# A helical minibinder for a Paenibacillus YolD-like protein

Target, a YolD-like family protein from Paenibacillus: MYAVPKPGKKTKSSRPSRDDFELQELAEKLEEAKESNARLNLTVWRMPEQVQGTIDKLDPGTQRVHIQTRFDGMLKVPFIDILSAERVE

Starting binder: QQQQQQQQLAILQQMQAQMNKLEEQIKKLEKQAGKGGKKAKKKLKKLKKQLKQLRTEYIIFRFFWLTEQKQRQQYQQ

The predicted pose of the binder on its target:
């Protein structure tokens, strides 16, 4: 549940930039996790909490990663918005 | 299916060509930038930003394209 933002003030943020190596490493982690059906903890830009789930689909038409979560259903997140991915033990 | 794959390959080739062109422009401008003014440094910064953005788009597009090719091979075997 999001904290209620205060009225009248807007917080600006920009997506953290990543170099080519970081993006390629993220891509490899997502592909490996999808192939092994591994659970991931994902940090997603503008989301206050990490997303935990498995990779259901990598959709080339929208460039979104479909994350099957346990309690919040299917989340469809643009690849570029995924800041990090770590396997859940 | 085969038409979509050819279109996707053409897009990758266009991105590679655009990146090569930007790299050449940056290299040329860097050789000239030692005595360049404020405008030359600003243009160099813009070109490097454009190149970085295009590289990011290329990495993402190629990743999804390769993943789709693997999935097709699995279902057709």
């Amino acid at each position: 549940m999001y904290a209620v933002p205060k009225p009248g003030k807007k917080t600006k943020s920009s997506r953290p930039s990543r170099d080519d190596f970081e993006l390629q490493e993220l891509a490899e982690k997502l592909e490996e996790a999808k192939e092994s059906n591994a659970r991931l903890n994902l940090t997603v830009w503008r989301m206050p909490e990490q997303v935990q789930g498995t990779i259901d689909k990598l959709d080339p038409g929208t460039q979104r990663v479909h994350i099957q979560t346990r309690f919040d259903g299917m989340l469809k997140v643009p690849f570029i918005d995924i800041l990090s991915a770590e396997r859940v033990e | 299916q085969q038409q979509q794959q050819q279109q996707q390959l053409a897009i990758l080739q266009q991105m590679q060509a655009q990146m090569n062109k930007l790299e050449e422009q940056i290299k040329k401008l860097e050789k000239q930038a030692g005595k360049g003014g404020k405008k030359a440094k600003k243009k160099l910064k813009k070109l490097k930003k454009q190149l970085k953005q295009l590289r990011t788009e290329y990495i993402i597009f190629r990743f999804f394209w390769l993943t789709e090719q693997k999935q097709r091979q699995q279902y057709q075997q």

All structures and binding outcomes here were predicted by computation, and none was measured.

Variant 1. For this binder, K52Y, I59T, E68R and Q71L were predicted to hinder binding greatly. Binder I59 had rested against target D20 and L23, and E68 against P60, while K52 and Q71 only grazed the target. Threonine may have made the L23 contact too polar, but no reliable complex emerged to show this.

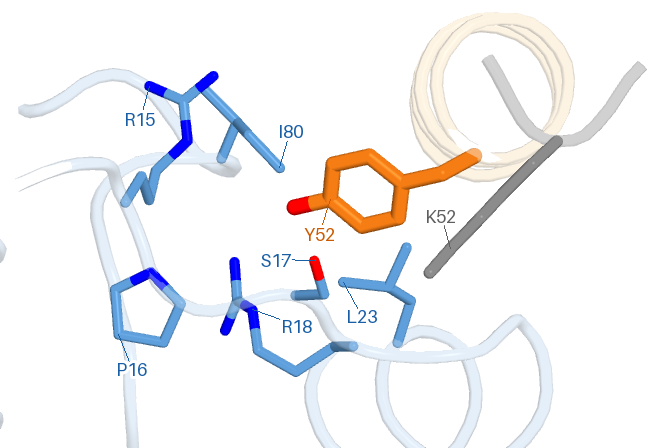
Binder K52Y near target S17, R18 and L23, with the old side chain gray, the new one orange and target residues blue. Throughout, dashed lines are the polar contacts of just the one model drawn; some don't hold up in repeat predictions, and the text doesn't count them.

Variant 2. Carrying I60K, F64L and Q71H, the binder was expected to bind far worse than the best design so far, still the starting one. Binder I60 had met target Q63, F79 and I80, while F64 covered L58, P60, F79 and their neighbors. The placement became uncertain, plausibly because lysine brought charge to a greasy patch and leucine covered less of it.

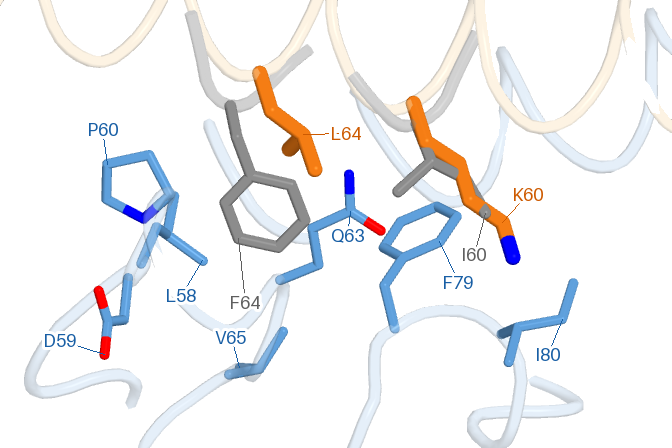
F64L and I60K, overlaid on the earlier pose, near target L58, P60, F79 and I80.

Variant 3. Taken together, I59Q, I60A, F64W and E68S appeared to disfavor predicted binding strongly. The binder gave up the isoleucines facing target L23 and F79, and tryptophan may have been too bulky for F64's site. Without a dependable pose, these possibilities could not be separated.

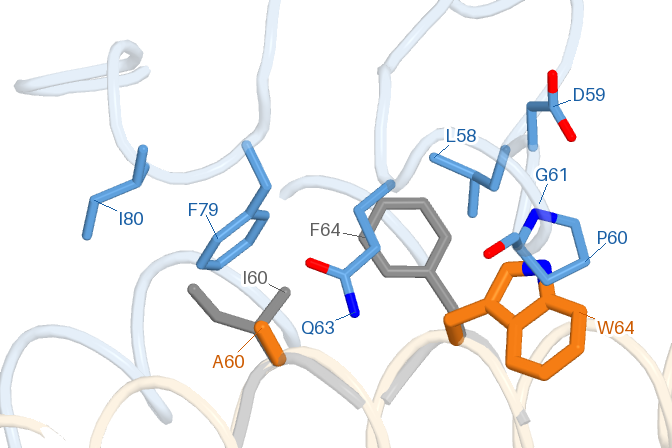
F64W and I60A, overlaid on the earlier pose, near target L58, P60 and F79.

Variant 4. After K52R and R55A, the computed affinity was much lower. Binder R55 had lain against target D20 and formed a salt bridge, a pairing of opposite charges, with it. Alanine offers neither the reach nor the charge, making it a likelier cause of the lost pose than the conservative K52R.

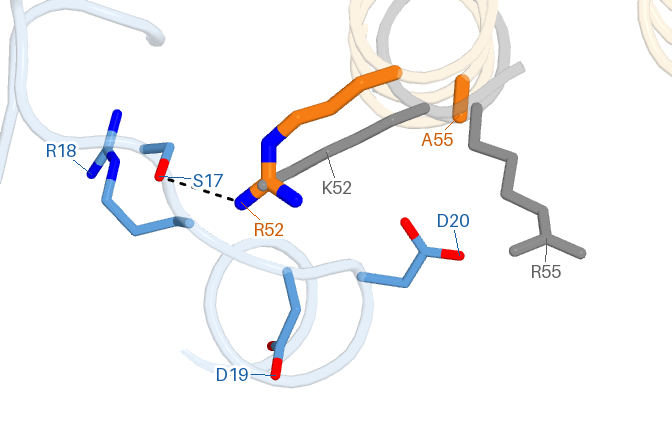
K52R and R55A near target S17, R18, D19 and D20.

Variant 5. With R55N and E68W, the model expected the binder to hold the target far less strongly. Short, neutral asparagine could not reproduce the salt bridge to target D20, and tryptophan added bulk beside target P60. Either could explain why no convincing arrangement was found.

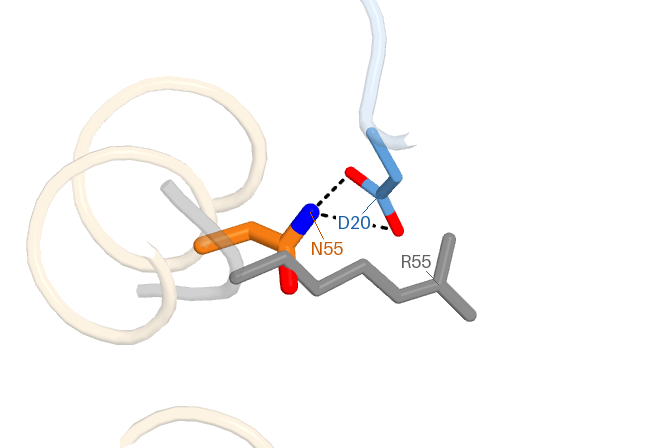
R55N near target D20.

Variant 6. Per the model, binding after I60N and F63I moved sharply downward. Binder F63 had spanned target A27, L58 and F79, with I60 also touching F79. A polar residue and a smaller, branched one probably fitted this nonpolar surface poorly, though the resulting pose was unreliable.

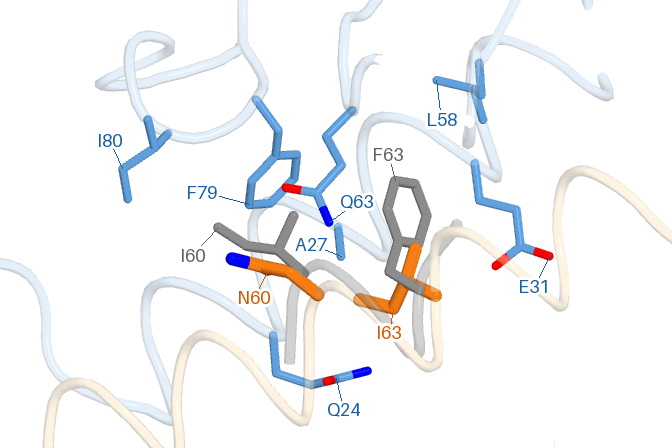
F63I and I60N, overlaid on the earlier pose, near target A27, L58, F79 and I80.

Variant 7. K52I, R55M, F64Y and E68D were predicted to hinder binding severely, leaving no settled complex. Methionine kept much of R55's length but no charge for target D20. Tyrosine added a hydroxyl to the closely surrounded ring at binder position 64, where there may have been little room.

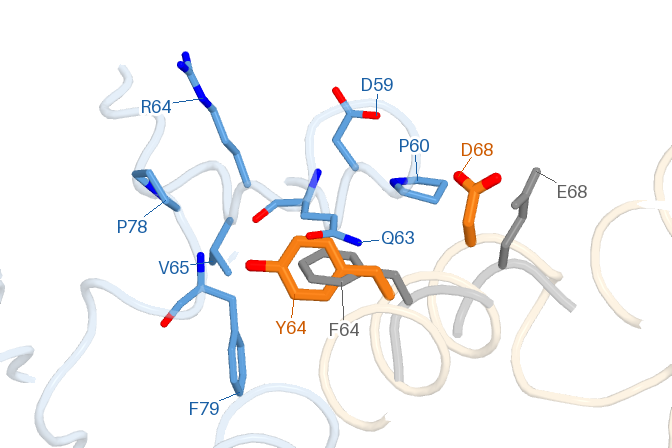
F64Y and E68D, overlaid on the earlier pose, near target P60, R64, V65 and F79.

Variant 8. Carrying L29A, I59V, F61N and Q71A, the binder was modelled to bind worse than the best design so far. V59 still met target D20 and L23, and N61 hydrogen-bonded to target Q63, which F61 had only brushed. A71 lost a faint contact with target K34, and position 29, in the binder's first helix, stayed off the interface. These contacts did not explain the decline.

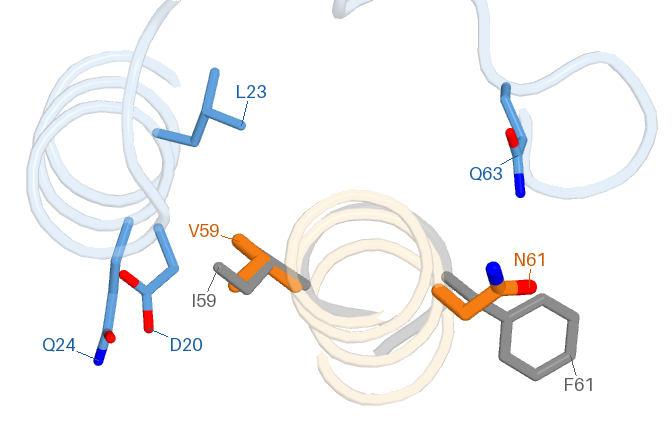
I59V and F61N near target D20, L23, Q24 and Q63.

Variant 9. As a group, R55G, I59F, I60S and Q71E appeared to disfavor computed binding heavily. Glycine removed the side chain paired with target D20, serine put a small polar group by F79, and phenylalanine may have crowded L23. The binder could not be placed with confidence.

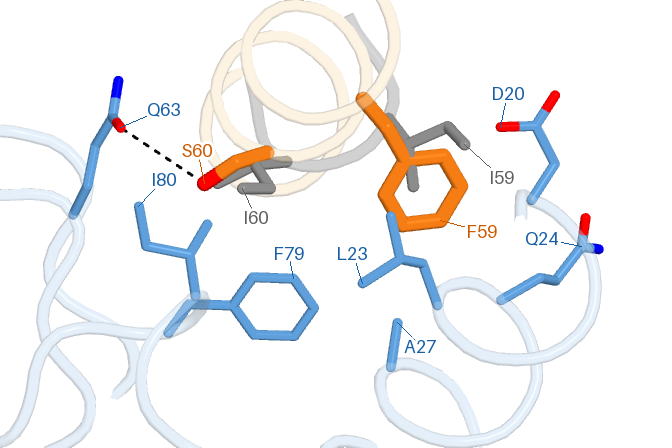
I59F and I60S near target D20, L23, F79 and I80.

Variant 10. After K52R, R55Y and E68D, predicted affinity was far lower and the pose uncertain. Tyrosine is large but cannot form a salt bridge with target D20. Another loss accompanying the replacement of R55 suggested that size alone was insufficient there.

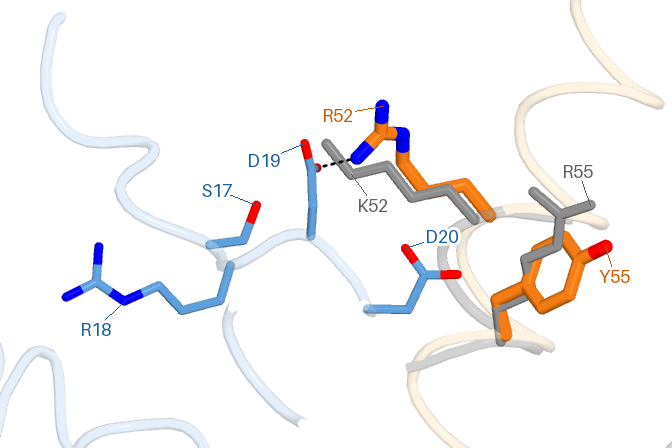
K52R and R55Y near target R18, D19 and D20.

Variant 11. Given Q8M, T56G and I59V, the binder was expected to bind more strongly. G56 only skimmed target D20 and L23, whereas T56 had leaned on L23, and V59 added Q24 to its contacts. Binder K52 also reached target D19, and I60 reached L23, while M8 made no lasting contact. Smaller side chains may have let the binder's second helix settle closer. All three changes were carried forward.

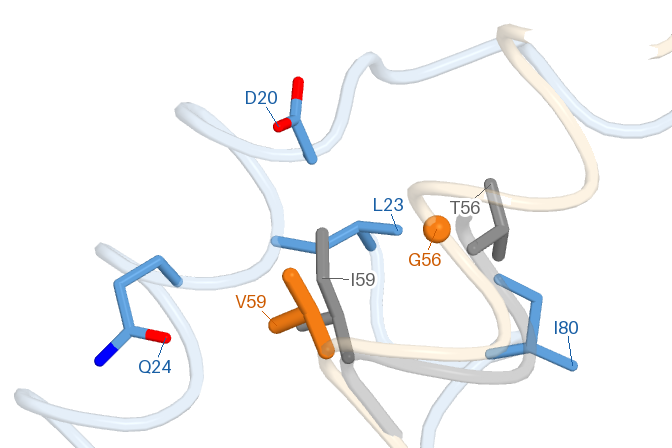
I59V and T56G near target D20, L23 and Q24.

Variant 12. Per the model, binding after K52F and E68D moved upward from variant 11. Binder K52 had hydrogen-bonded to target S17 and touched D19, whereas F52 lay against R18 and D19. An aromatic ring can sit favorably along arginine, and removing lysine may have eased repulsion. D68 kept the contact with target P60. Both changes were retained, with their separate contributions unknown.

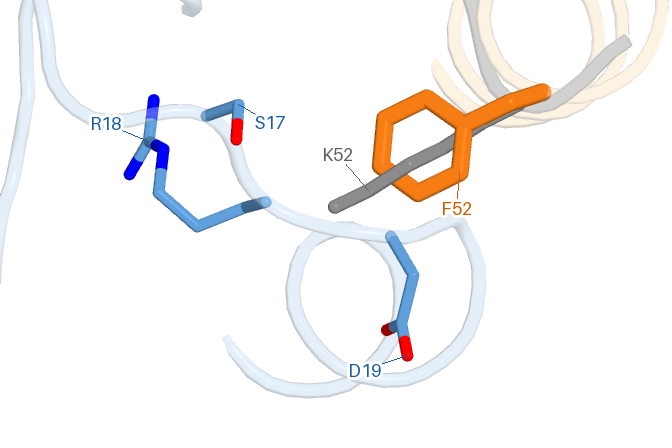
K52F near target S17, R18 and D19.

Variant 13. F52L, R55D and F61G were predicted to hinder binding greatly relative to variant 12. There, binder R55 still touched target D20, although without the salt bridge. Aspartate probably repelled D20, while leucine removed the ring beside R18 and glycine may have loosened the helix. No trustworthy pose remained.

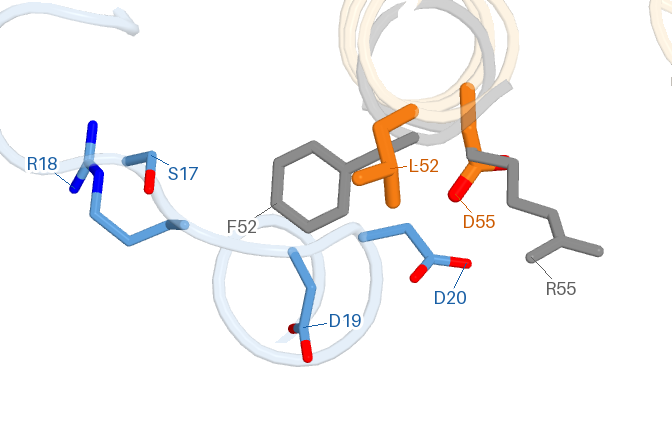
F52L and R55D, overlaid on the earlier pose, near target R18, D19 and D20.

Variant 14. Carrying F52L, F61K, F63A and D68E, the binder was computed to bind far worse than the best design so far. Alanine could hardly fill F63's place among target A27, L58 and F79. That seemed the likeliest reason for the undefined complex, although the ring at binder position 52 was also gone.

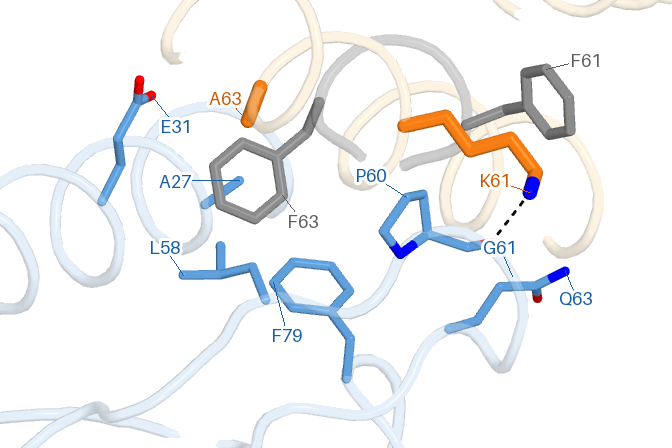
F63A and F61K near target A27, L58, Q63 and F79.

Variant 15. In combination, M8L, F61H, F63I and D68Q appeared to weaken predicted binding drastically. Binder M8 had by now joined D68 against target P60, so both contacts were at stake. As in variant 6, isoleucine at 63 came with an unreliable pose, suggesting that greasiness could not substitute for a broad ring.

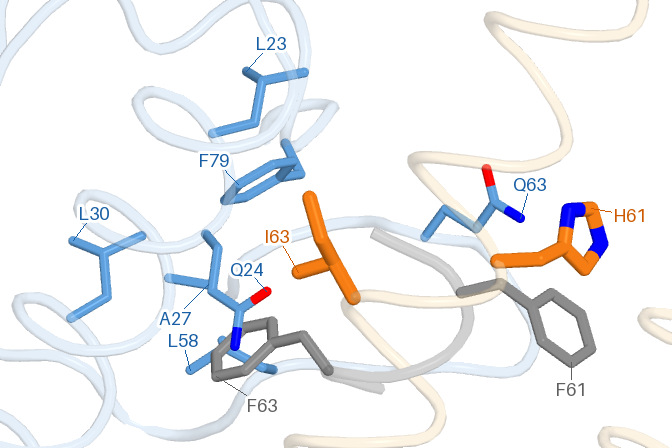
F63I and F61H near target A27, L30, L58 and F79.

Variant 16. After K48R, F61N, L66R and T67G, the modelled affinity was higher than for variant 12. N61 hydrogen-bonded to target Q63, and R66 formed a salt bridge with E31 where leucine had made no steady contact. R48 stayed clear of the target, and G67 only brushed L58, which threonine had pressed against. Binder R62 gained a hydrogen bond to Q24 and F63 reached L30 and E31, while I60 lost L23 and K70 lost E31. The new polar pairings may have helped, though F61N had also appeared in the weaker variant 8. All four changes were kept.

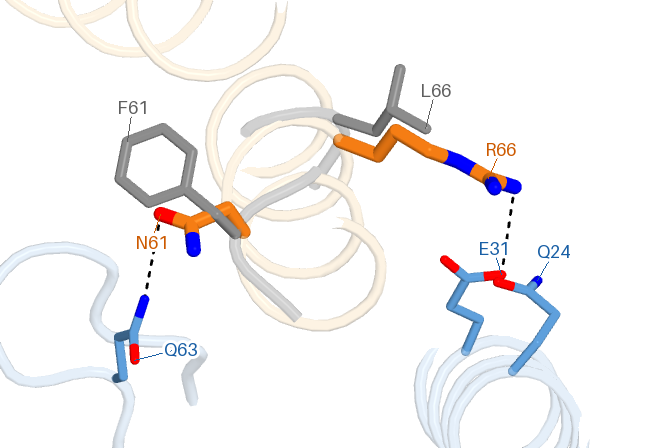
F61N and L66R near target Q24, E31 and Q63.

Variant 16 was the best design overall, predicted to bind far better than the start and with a confidently modelled interface. It carried Q8M, K48R, K52F, T56G, I59V, F61N, L66R, T67G and E68D.

Final binder: QQQQQQQMLAILQQMQAQMNKLEEQIKKLEKQAGKGGKKAKKKLKKLRKQLFQLRGEYVINRFFWRGDQKQRQQYQQ

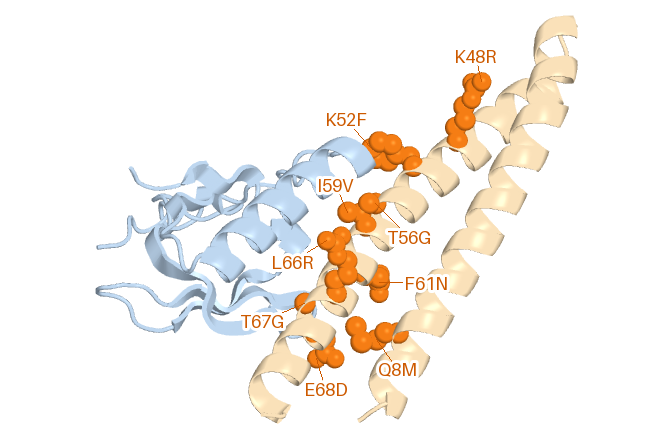
The final complex, with the target pale blue, the binder pale orange and side chains that differ from the start as orange spheres.

Because changes always came in groups, each residue's role remains an inference. The predictions favored a nonpolar center on the binder's second helix: F63 and F64 over target L58 and F79, I60 against F79, and compact V59 by L23. Around it, they favored an aromatic at 52 beside target R18 and arginine at 55 beside D20. Binder R66 and K70 supplied positive charge for target E31 and E35, while N61, R62 and Q71 hydrogen-bonded to Q63, Q24 and the L58 backbone. Glycine was accommodated at 56 and 67, and M8 and D68 flanked target P60. The predictions argued against replacing R55, putting small or polar residues at 60, or altering the rings at 63 and 64, since every variant that did so fared far worse.